# Fitting a minibinder to a helical surface of a Fusarium protein

The surface our binder covers is mostly helical, with nonpolar side chains lying among polar and charged ones. It belongs to a Fusarium target, the azaphilone pigments biosynthesis cluster protein L N-terminal domain-containing protein, and the sequence may represent just one domain. The binder is a 66-residue miniprotein that meets it with two helices.

Target sequence: MDGLSVAASCIAVIQAADQTYKIISQFVRDCKEAKSDLGAVSQELSTLTKILTQLKDIVPDGGGFADSELTNNTKRDIRDIISSCSVVAREIEDVLSGHEGRLAALSWATRGKRKVATSKVLLETNRRALSLAVDTITIATA

Starting binder: SLSEEEKEIIREALEKVKDFAKNSLLSAINAYMDKGKSPKNPRKVRFLISKTYELNEDYDKALEAL

Folding the sequences together gives this model.
Amino acid sequence: MDGLSVAASCIAVIQAADQTYKIISQFVRDCKEAKSDLGAVSQELSTLTKILTQLKDIVPDGGGFADSELTNNTKRDIRDIISSCSVVAREIEDVLSGHEGRLAALSWATRGKRKVATSKVLLETNRRALSLAVDTITIATA
Amino acid sequence: SLSEEEKEIIREALEKVKDFAKNSLLSAINAYMDKGKSPKNPRKVRFLISKTYELNEDYDKALEAL
């Protein structure tokens, strides 16, 4: 499906999370009532980045988790979850981009808050799965 | 309040992660142990298995709350 390695997928999402973090920081300057909710999203992105950095470093290129087709399926599943994080980060960026001053507050009141709440749940869900994946791989390769 | 469309997106994500934890991660741990290997830290393995079941239970509760 996608040809990216787990490591390359991690790097791509880390870069997307950094861009989204910057957009959140800019948006909160113009919309203080979004600070609490978007702060929670920024924390999820930070935690996700730490987990992806660990995952990038522990997934071997050729050896893998085990020596079987199960390992290849597990790598594909991990890549799919990582890719889902990129989609969520892009959705947050799209919802928040292009709004300044009073337009930021209007965007937040009309649709931003609900969209961000959904995105936070999706990020947390994927982050917990990836954290568990890191723990599993670490045990299996120690 | 979330729309029905947003709830369905969350439901799909929760089901996907539940399947991943149960059918990919737990299976990988069990296959590793079935090769006759003694894990270096069996308490961590038991803790990891417990965390996986706890995650699935949390997501079951989240699905019921939708």

All structures here are computed, and every verdict on binding comes from a prediction, not a measurement. Each mutant carries two replacements in the binder and is compared with the incumbent, the leading design at that point.

## Helix 2 and the middle of helix 1

What follows from Ser1Ala at the binder's amino terminus and Tyr59Ile on helix 2? The pair is predicted to destabilize the complex greatly. Ser1 only grazes target Arg114, whereas Tyr59 rests against target Thr125 and hydrogen-bonds to its backbone. Isoleucine cannot make that bond, a plausible cause, but the mutant's position on the target is too uncertain to assign contacts.

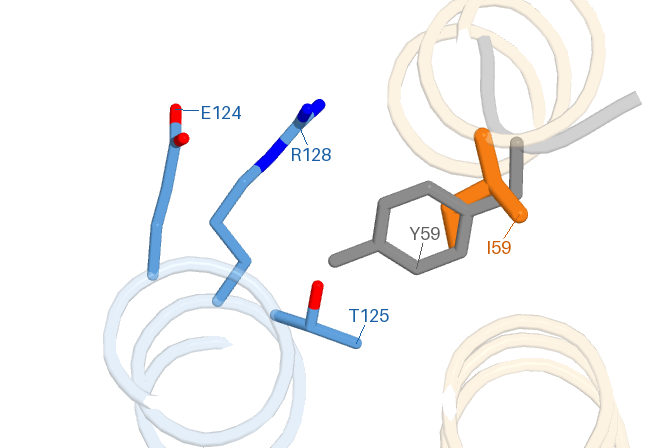
Tyr59Ile near target Glu124, Thr125 and Arg128, overlaid on the earlier pose, with the old side chain gray, the new one orange and target residues blue. These views use one predicted model apiece and draw its polar contacts as dashes; a bond that most other predictions lack is treated as absent in the text.

How does the binder fare with Ser24Leu on helix 1 and Asp58Ser on helix 2? This mutant is predicted to stabilize the complex and becomes the incumbent. Position 24 trades a hydrogen bond to target Asp77 for contact with target Leu132, Ala133 and Thr136, while position 58 trades its salt bridge to target Arg128 for a hydrogen bond. Burying leucine against a largely nonpolar patch probably outweighs these costs and some lost helix 2 packing, though neither replacement is tested alone.

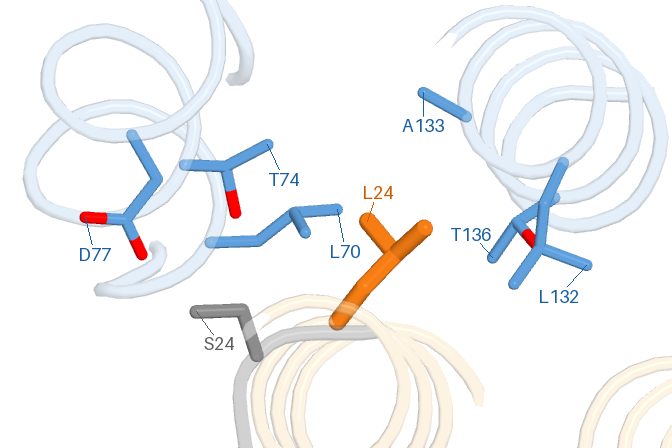
Ser24Leu among target Leu70, Thr74, Asp77, Leu132, Ala133 and Thr136.

What about Ala28Glu with Lys51Arg? The prediction is a sharply destabilized complex, with no reliable placement of the binder. In the incumbent, Ala28 just reaches target Thr136 and Lys51 forms a salt bridge with target Asp135. Arginine preserves the positive charge, so suspicion falls more on glutamate, which brings bulk and a negative charge near target Glu69.

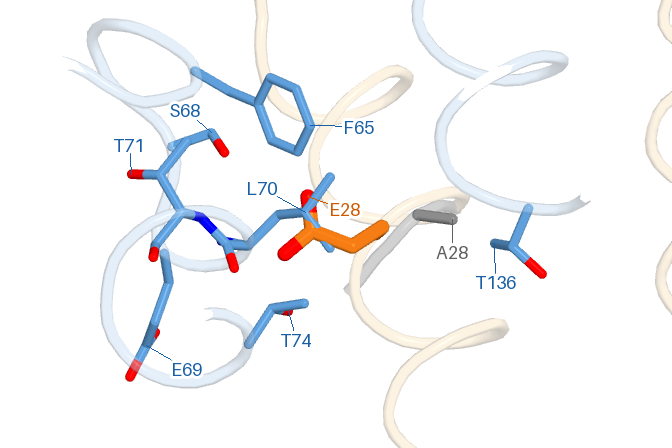
Ala28Glu overlaid on the earlier pose, near target Glu69, Leu70, Thr74 and Thr136.

## The stretch from binder position 13 to 20

Suppose Lys51Arg comes with Val17His instead? This combination is predicted to destabilize the complex. His17 keeps valine's contacts with target Thr125 and Ala129 and adds a hydrogen bond to target Asn126. Arg51 keeps the bridge to target Asp135 and bonds to target Ser131. Yet the binder's Leu14 and Phe20 lose some packing, and its Tyr59 loses the backbone bond, suggesting that the larger histidine unsettles its neighbors.

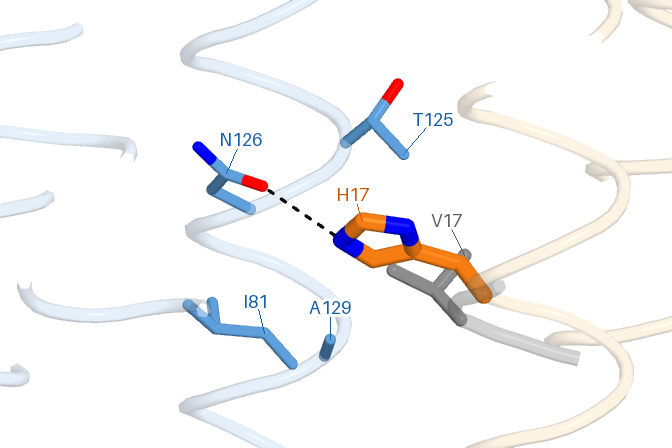
Val17His beside target Ile81, Thr125, Asn126 and Ala129.

And if Val17His is joined by Phe20Ile? Here the predicted destabilization is large. His17 again bonds to target Asn126, and the binder's Tyr59 again loses its backbone bond. Phe20 spans two target helices, touching Asp77, Ile78 and Ile81 on one and Ala129 and Ala133 on the other. Isoleucine reaches only Asp77 and Ile81, so the unfilled space probably explains the steeper decline.

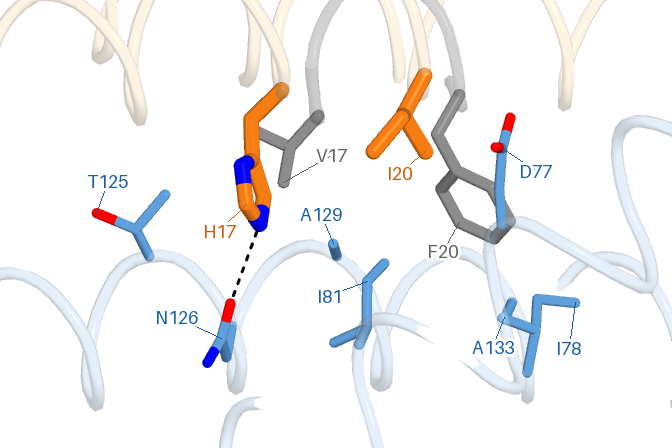
Phe20Ile and Val17His with target Asp77, Ile78, Ile81, Thr125, Asn126, Ala129 and Ala133.

Where do Phe20Glu and Thr52Val lead? They are predicted to destabilize the complex severely, and the mutant finds no dependable binding position. Thr52 only skims target Leu132, and valine is similar in shape. Glutamate is the likelier problem, since it would put a negative charge in the ring's mostly nonpolar site, next to target Asp77.

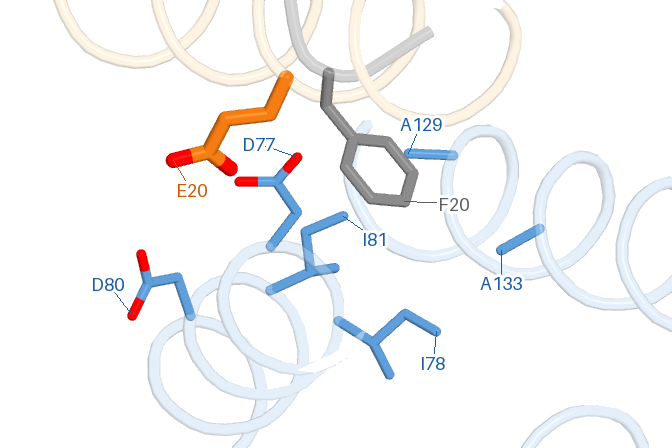
Phe20Glu near target Asp77, Ile78, Ile81, Ala129 and Ala133.

What does Ala13Gln do alongside Lys51Arg? Together they are predicted to stabilize the complex, and the incumbent now carries both. Ala13 hardly reaches target Leu122 and Thr125, but the longer glutamine lies against Leu122 and hydrogen-bonds to target Asn126. Arg51 adds contact with target Leu132 to its salt bridge, and the binder's Ile10 and Val17 gain packing too. Because Arg51 also appears in losing mutants, Gln13 seems the likelier source of the gain.

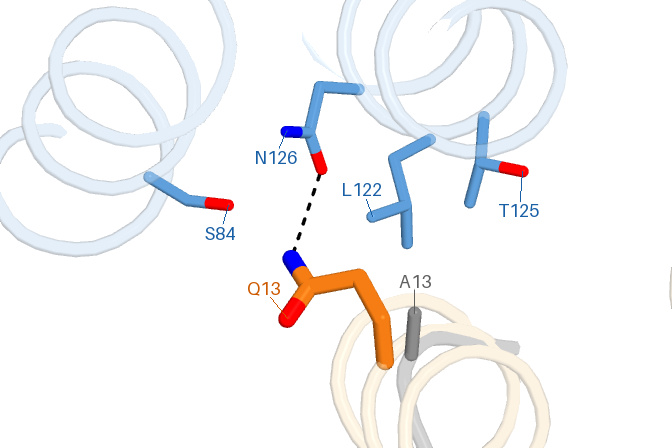
Ala13Gln with target Ser84, Leu122, Thr125 and Asn126.

## Both helices and the amino-terminal loop

What happens when the reversal Arg51Lys accompanies Tyr59His? A large destabilization of the complex is predicted. Lys51 only brushes target Leu132 and Asp135. His59 loses tyrosine's hydrogen bonds to the backbone of target Thr125 and Ala129 and keeps little contact at all. Earlier incumbents manage with Lys51, which points toward histidine's shorter reach as the larger cost.

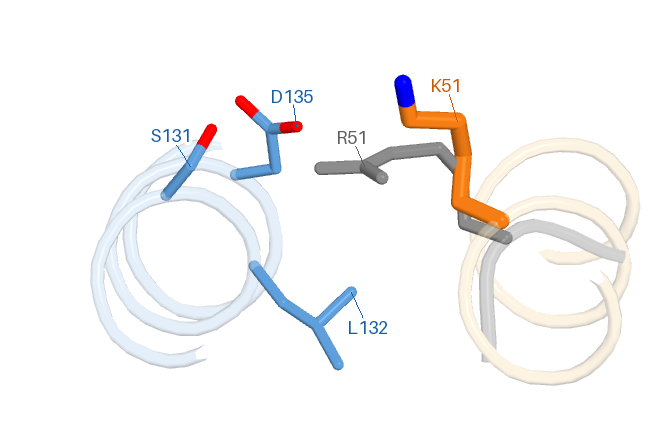
Arg51Lys beside target Ser131, Leu132 and Asp135.

How do two histidines, Leu2His and Phe20His, turn out? The complex is predicted to be much less stable, and the model cannot place the binder with confidence. Leu2, in the opening loop, has only glancing contact with target Arg114 and Thr118. Phe20 has much more to lose, and histidine's smaller, polar ring presumably suits the target's isoleucines and alanines poorly.

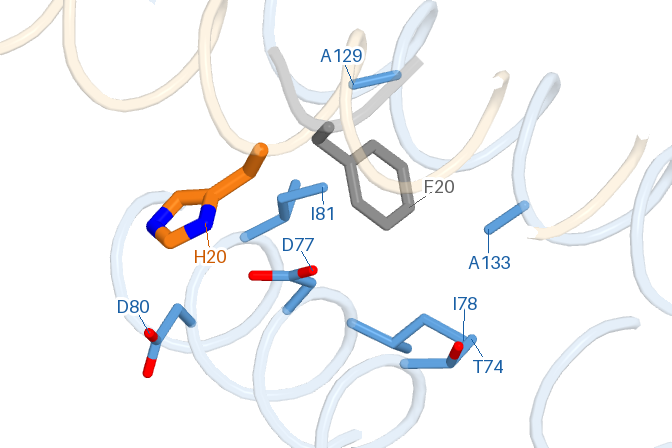
Phe20His near target Asp77, Ile78, Ile81, Ala129 and Ala133.

What comes of Glu6Thr and Ala28Ile, both on helix 1? These replacements are predicted to destabilize the complex. Glu6 lies against target Arg114 and forms a salt bridge with it, whereas the short, neutral threonine touches target Thr118 instead. Ile28 makes firmer contact with target Thr136 than alanine does, but this apparently cannot offset the missing charge pair and some packing lost elsewhere.

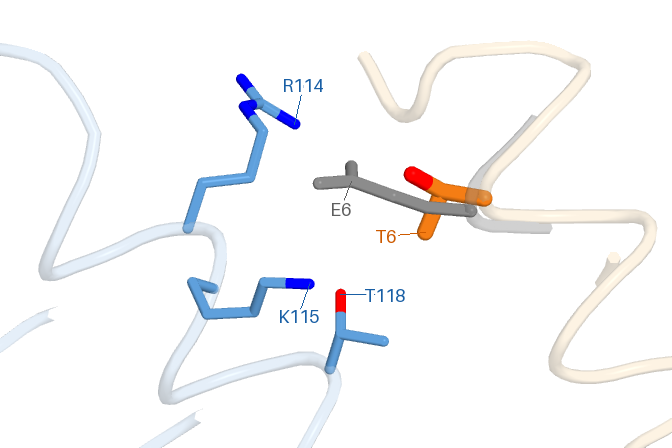
Glu6Thr with target Arg114, Lys115 and Thr118.

What is the effect of two valines, Ile10Val and Ser58Val? Predicted stability is essentially unchanged, and the incumbent stays. Val10 retains target Val121 and Leu122 but no longer reaches Thr118. Val58 rests against target Arg128 where serine makes a hydrogen bond, and the binder's Tyr59 gains contact with that arginine. Either both positions are tolerant or small losses and gains cancel.

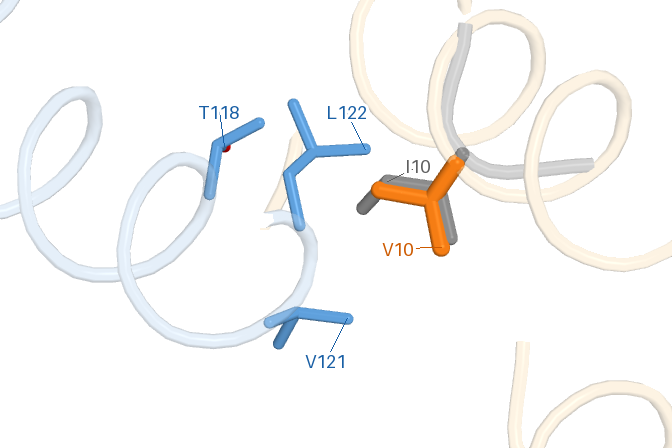
Ile10Val against target Thr118, Val121 and Leu122.

How does Glu6Thr behave when paired with Thr52Phe? The mutant is predicted to destabilize the complex. Thr6 again gives up the salt bridge to target Arg114 for contact with target Thr118. Despite its size, Phe52 only skims target Leu132, as threonine does. The lost bridge is common to both Thr6 mutants, strengthening the inference that it matters.

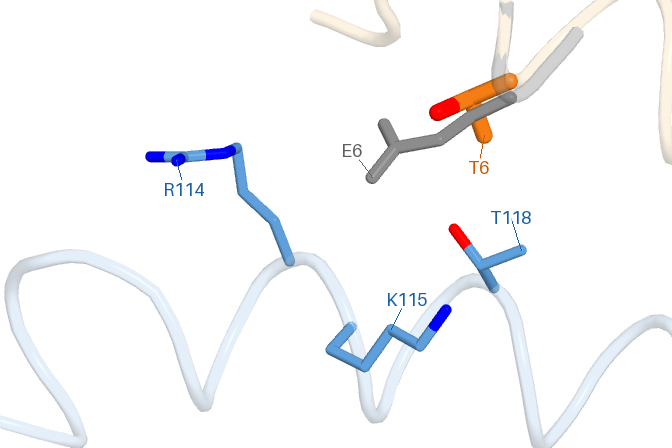
Glu6Thr near target Arg114, Lys115 and Thr118.

What should we expect from Val17Asp with Tyr32Gln? They are predicted to destabilize the complex heavily. Asp17 hydrogen-bonds to target Thr125 and the backbone of Asn126 and still touches Ala129, but loses valine's contact with Ile81. Gln32 gives up tyrosine's bond to the backbone of target Ile139. Stripping water from a carboxylate is costly, so the new bonds may not pay for its burial, although either replacement could contribute.

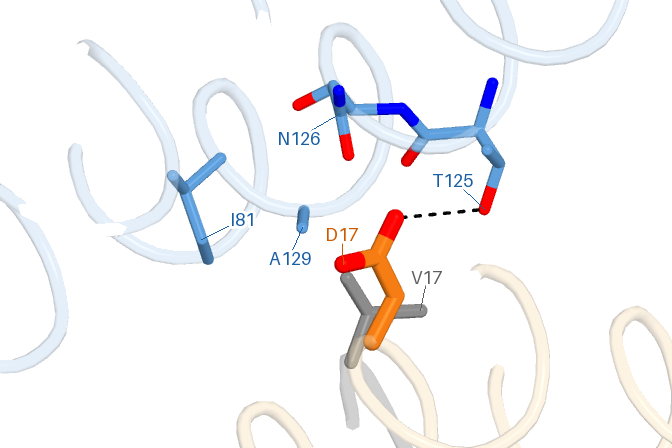
Val17Asp among target Ile81, Thr125, Asn126 and Ala129.

What if Phe20Ile is combined with Ser58Gly? Predicted stability of the complex falls steeply. Ile20 once more keeps target Asp77 and Ile81 while losing Ile78, Ala129 and Ala133. Gly58 has no side chain to offer target Arg128 and may also loosen helix 2. Both Ile20 mutants lose the same contacts and fare very poorly, which implicates the missing ring.

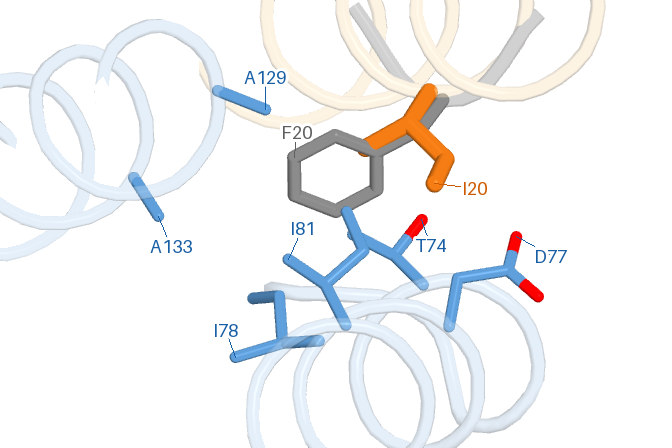
Phe20Ile with target Asp77, Ile78, Ile81, Ala129 and Ala133.

What results from Leu55Trp and Tyr59Ser, a turn apart on helix 2? The exchange is predicted to destabilize the complex. Trp55 keeps leucine's contacts with target Arg128 and Leu132 and extends to Ala129. Ser59 makes no lasting contact, so tyrosine's backbone bonds disappear, and the binder's Arg51 slips off target Leu132. Tryptophan may cover some of the vacated surface, but seemingly cannot stand in for the tyrosine.

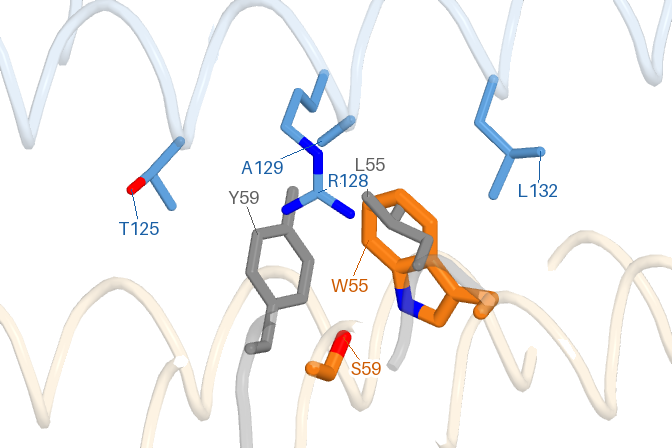
Leu55Trp and Tyr59Ser facing target Thr125, Arg128, Ala129 and Leu132.

## The margins of the site and their neighbors

How does the complex respond to Lys35His and Thr52Gln? It is predicted to be destabilized. Lys35, late in helix 1, lies along target Glu69 and forms a salt bridge with this loop residue. Histidine, shorter and usually uncharged, scarcely reaches it. Gln52 stays as marginal to target Leu132 as threonine, leaving the lost bridge as the readier explanation.

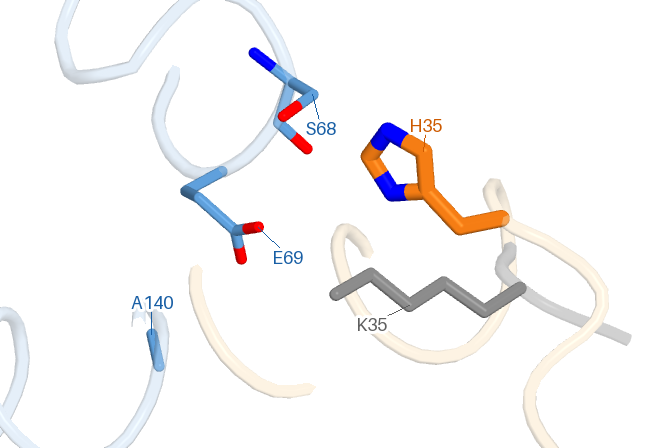
Lys35His near target Ser68, Glu69 and Ala140.

What about Ser3Trp in the opening loop, together with Ile9Ala? The computed effect is to destabilize the complex. Trp3 settles against target Arg114, which serine only grazes, but Ala9 nearly loses isoleucine's contact with target Leu122. A new contact from an exposed loop is probably worth less than nonpolar packing held in place by a helix.

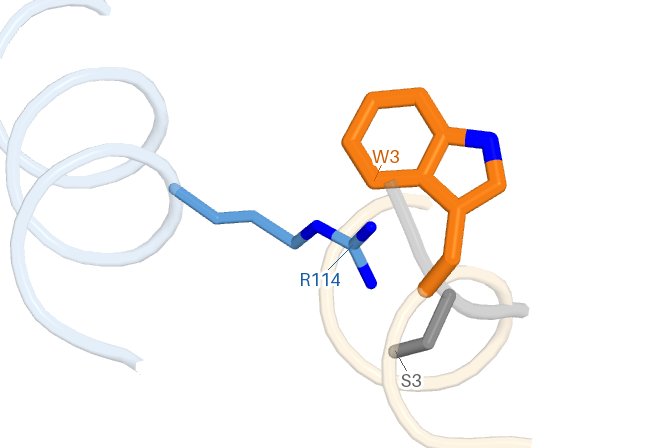
Ser3Trp beside target Arg114.

Which way do Leu24Phe and Lys35Ser move the design? They are predicted to make the complex less stable. Phe24 leaves target Leu132, keeps Ala133 and Thr136, and adds Leu70, Thr74, Ile78 and Ile137. Meanwhile Ser35 abandons target Glu69, and the binder's Val17 loses target Ile81. The broken salt bridge may mask a useful ring, or the ring may shift the helix; this pair cannot tell us which.

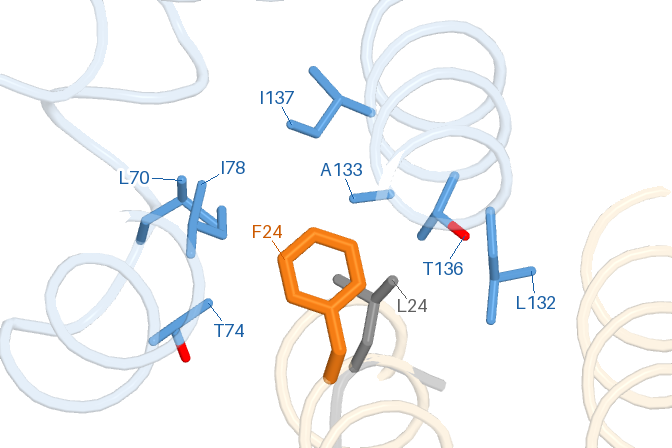
Leu24Phe among target Leu70, Thr74, Ile78, Leu132, Ala133, Thr136 and Ile137.

What happens with Leu2Asp and Arg51Lys? The complex is predicted to be about as stable as before, so neither is kept. Asp2 forms a salt bridge with target Arg114, and the binder's Glu6 gains a bridge to target Lys115 and a hydrogen bond to Thr118. Lys51 retains the bridge to target Asp135 but loses contact with Leu132. Lysine therefore looks acceptable here, though the new charge pairs could hide a small cost.

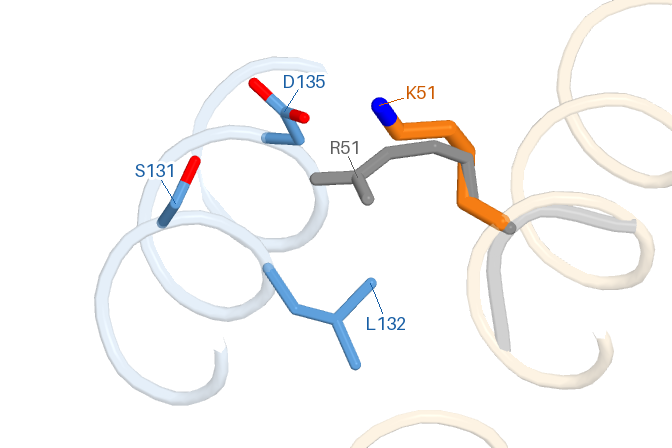
Arg51Lys with target Ser131, Leu132 and Asp135.

## The whole interface

The best design overall carries Ala13Gln, Ser24Leu, Lys51Arg and Asp58Ser. It is predicted to form a far more stable complex than the starting binder, with a confidently modelled interface.

Final binder: SLSEEEKEIIREQLEKVKDFAKNLLLSAINAYMDKGKSPKNPRKVRFLISRTYELNESYDKALEAL

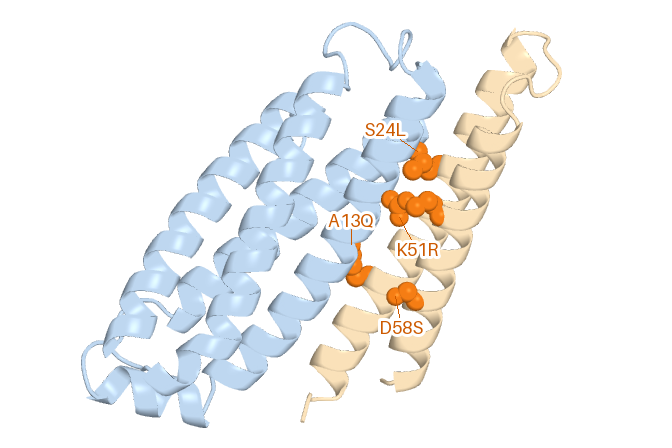
The final complex, with the target pale blue, the binder pale orange and the side chains that differ from the start as orange spheres.

The predictions favor a nonpolar center on binder helix 1: Phe20 spanning target Ile78, Ile81, Ala129 and Ala133, a compact Val17 beside it, and Leu24 against target Leu132 and Thr136. Toward the amino terminus, Ile9 and a branched nonpolar residue at position 10 cover target Leu122, while Gln13 reaches target Asn126. On helix 2, Leu48 and Leu55 supply packing, and Tyr59 appears to need its length and hydroxyl to bond with the target backbone.

Around this center, they favor complementary charges: binder Glu6 for target Arg114, binder Lys35 for target Glu69, and arginine or lysine at position 51 for target Asp135. Position 58 seems to accept serine or valine.

With the caution that every replacement is judged as part of a pair, the predictions argue against polar or charged residues at positions 17 and 20, any loss of the Phe20 or Tyr59 rings, glutamate at 28 and broken salt bridges at 6 or 35. Extra bulk or a new hydrogen bond appears worthwhile only when the packing and charge pairs around it largely survive.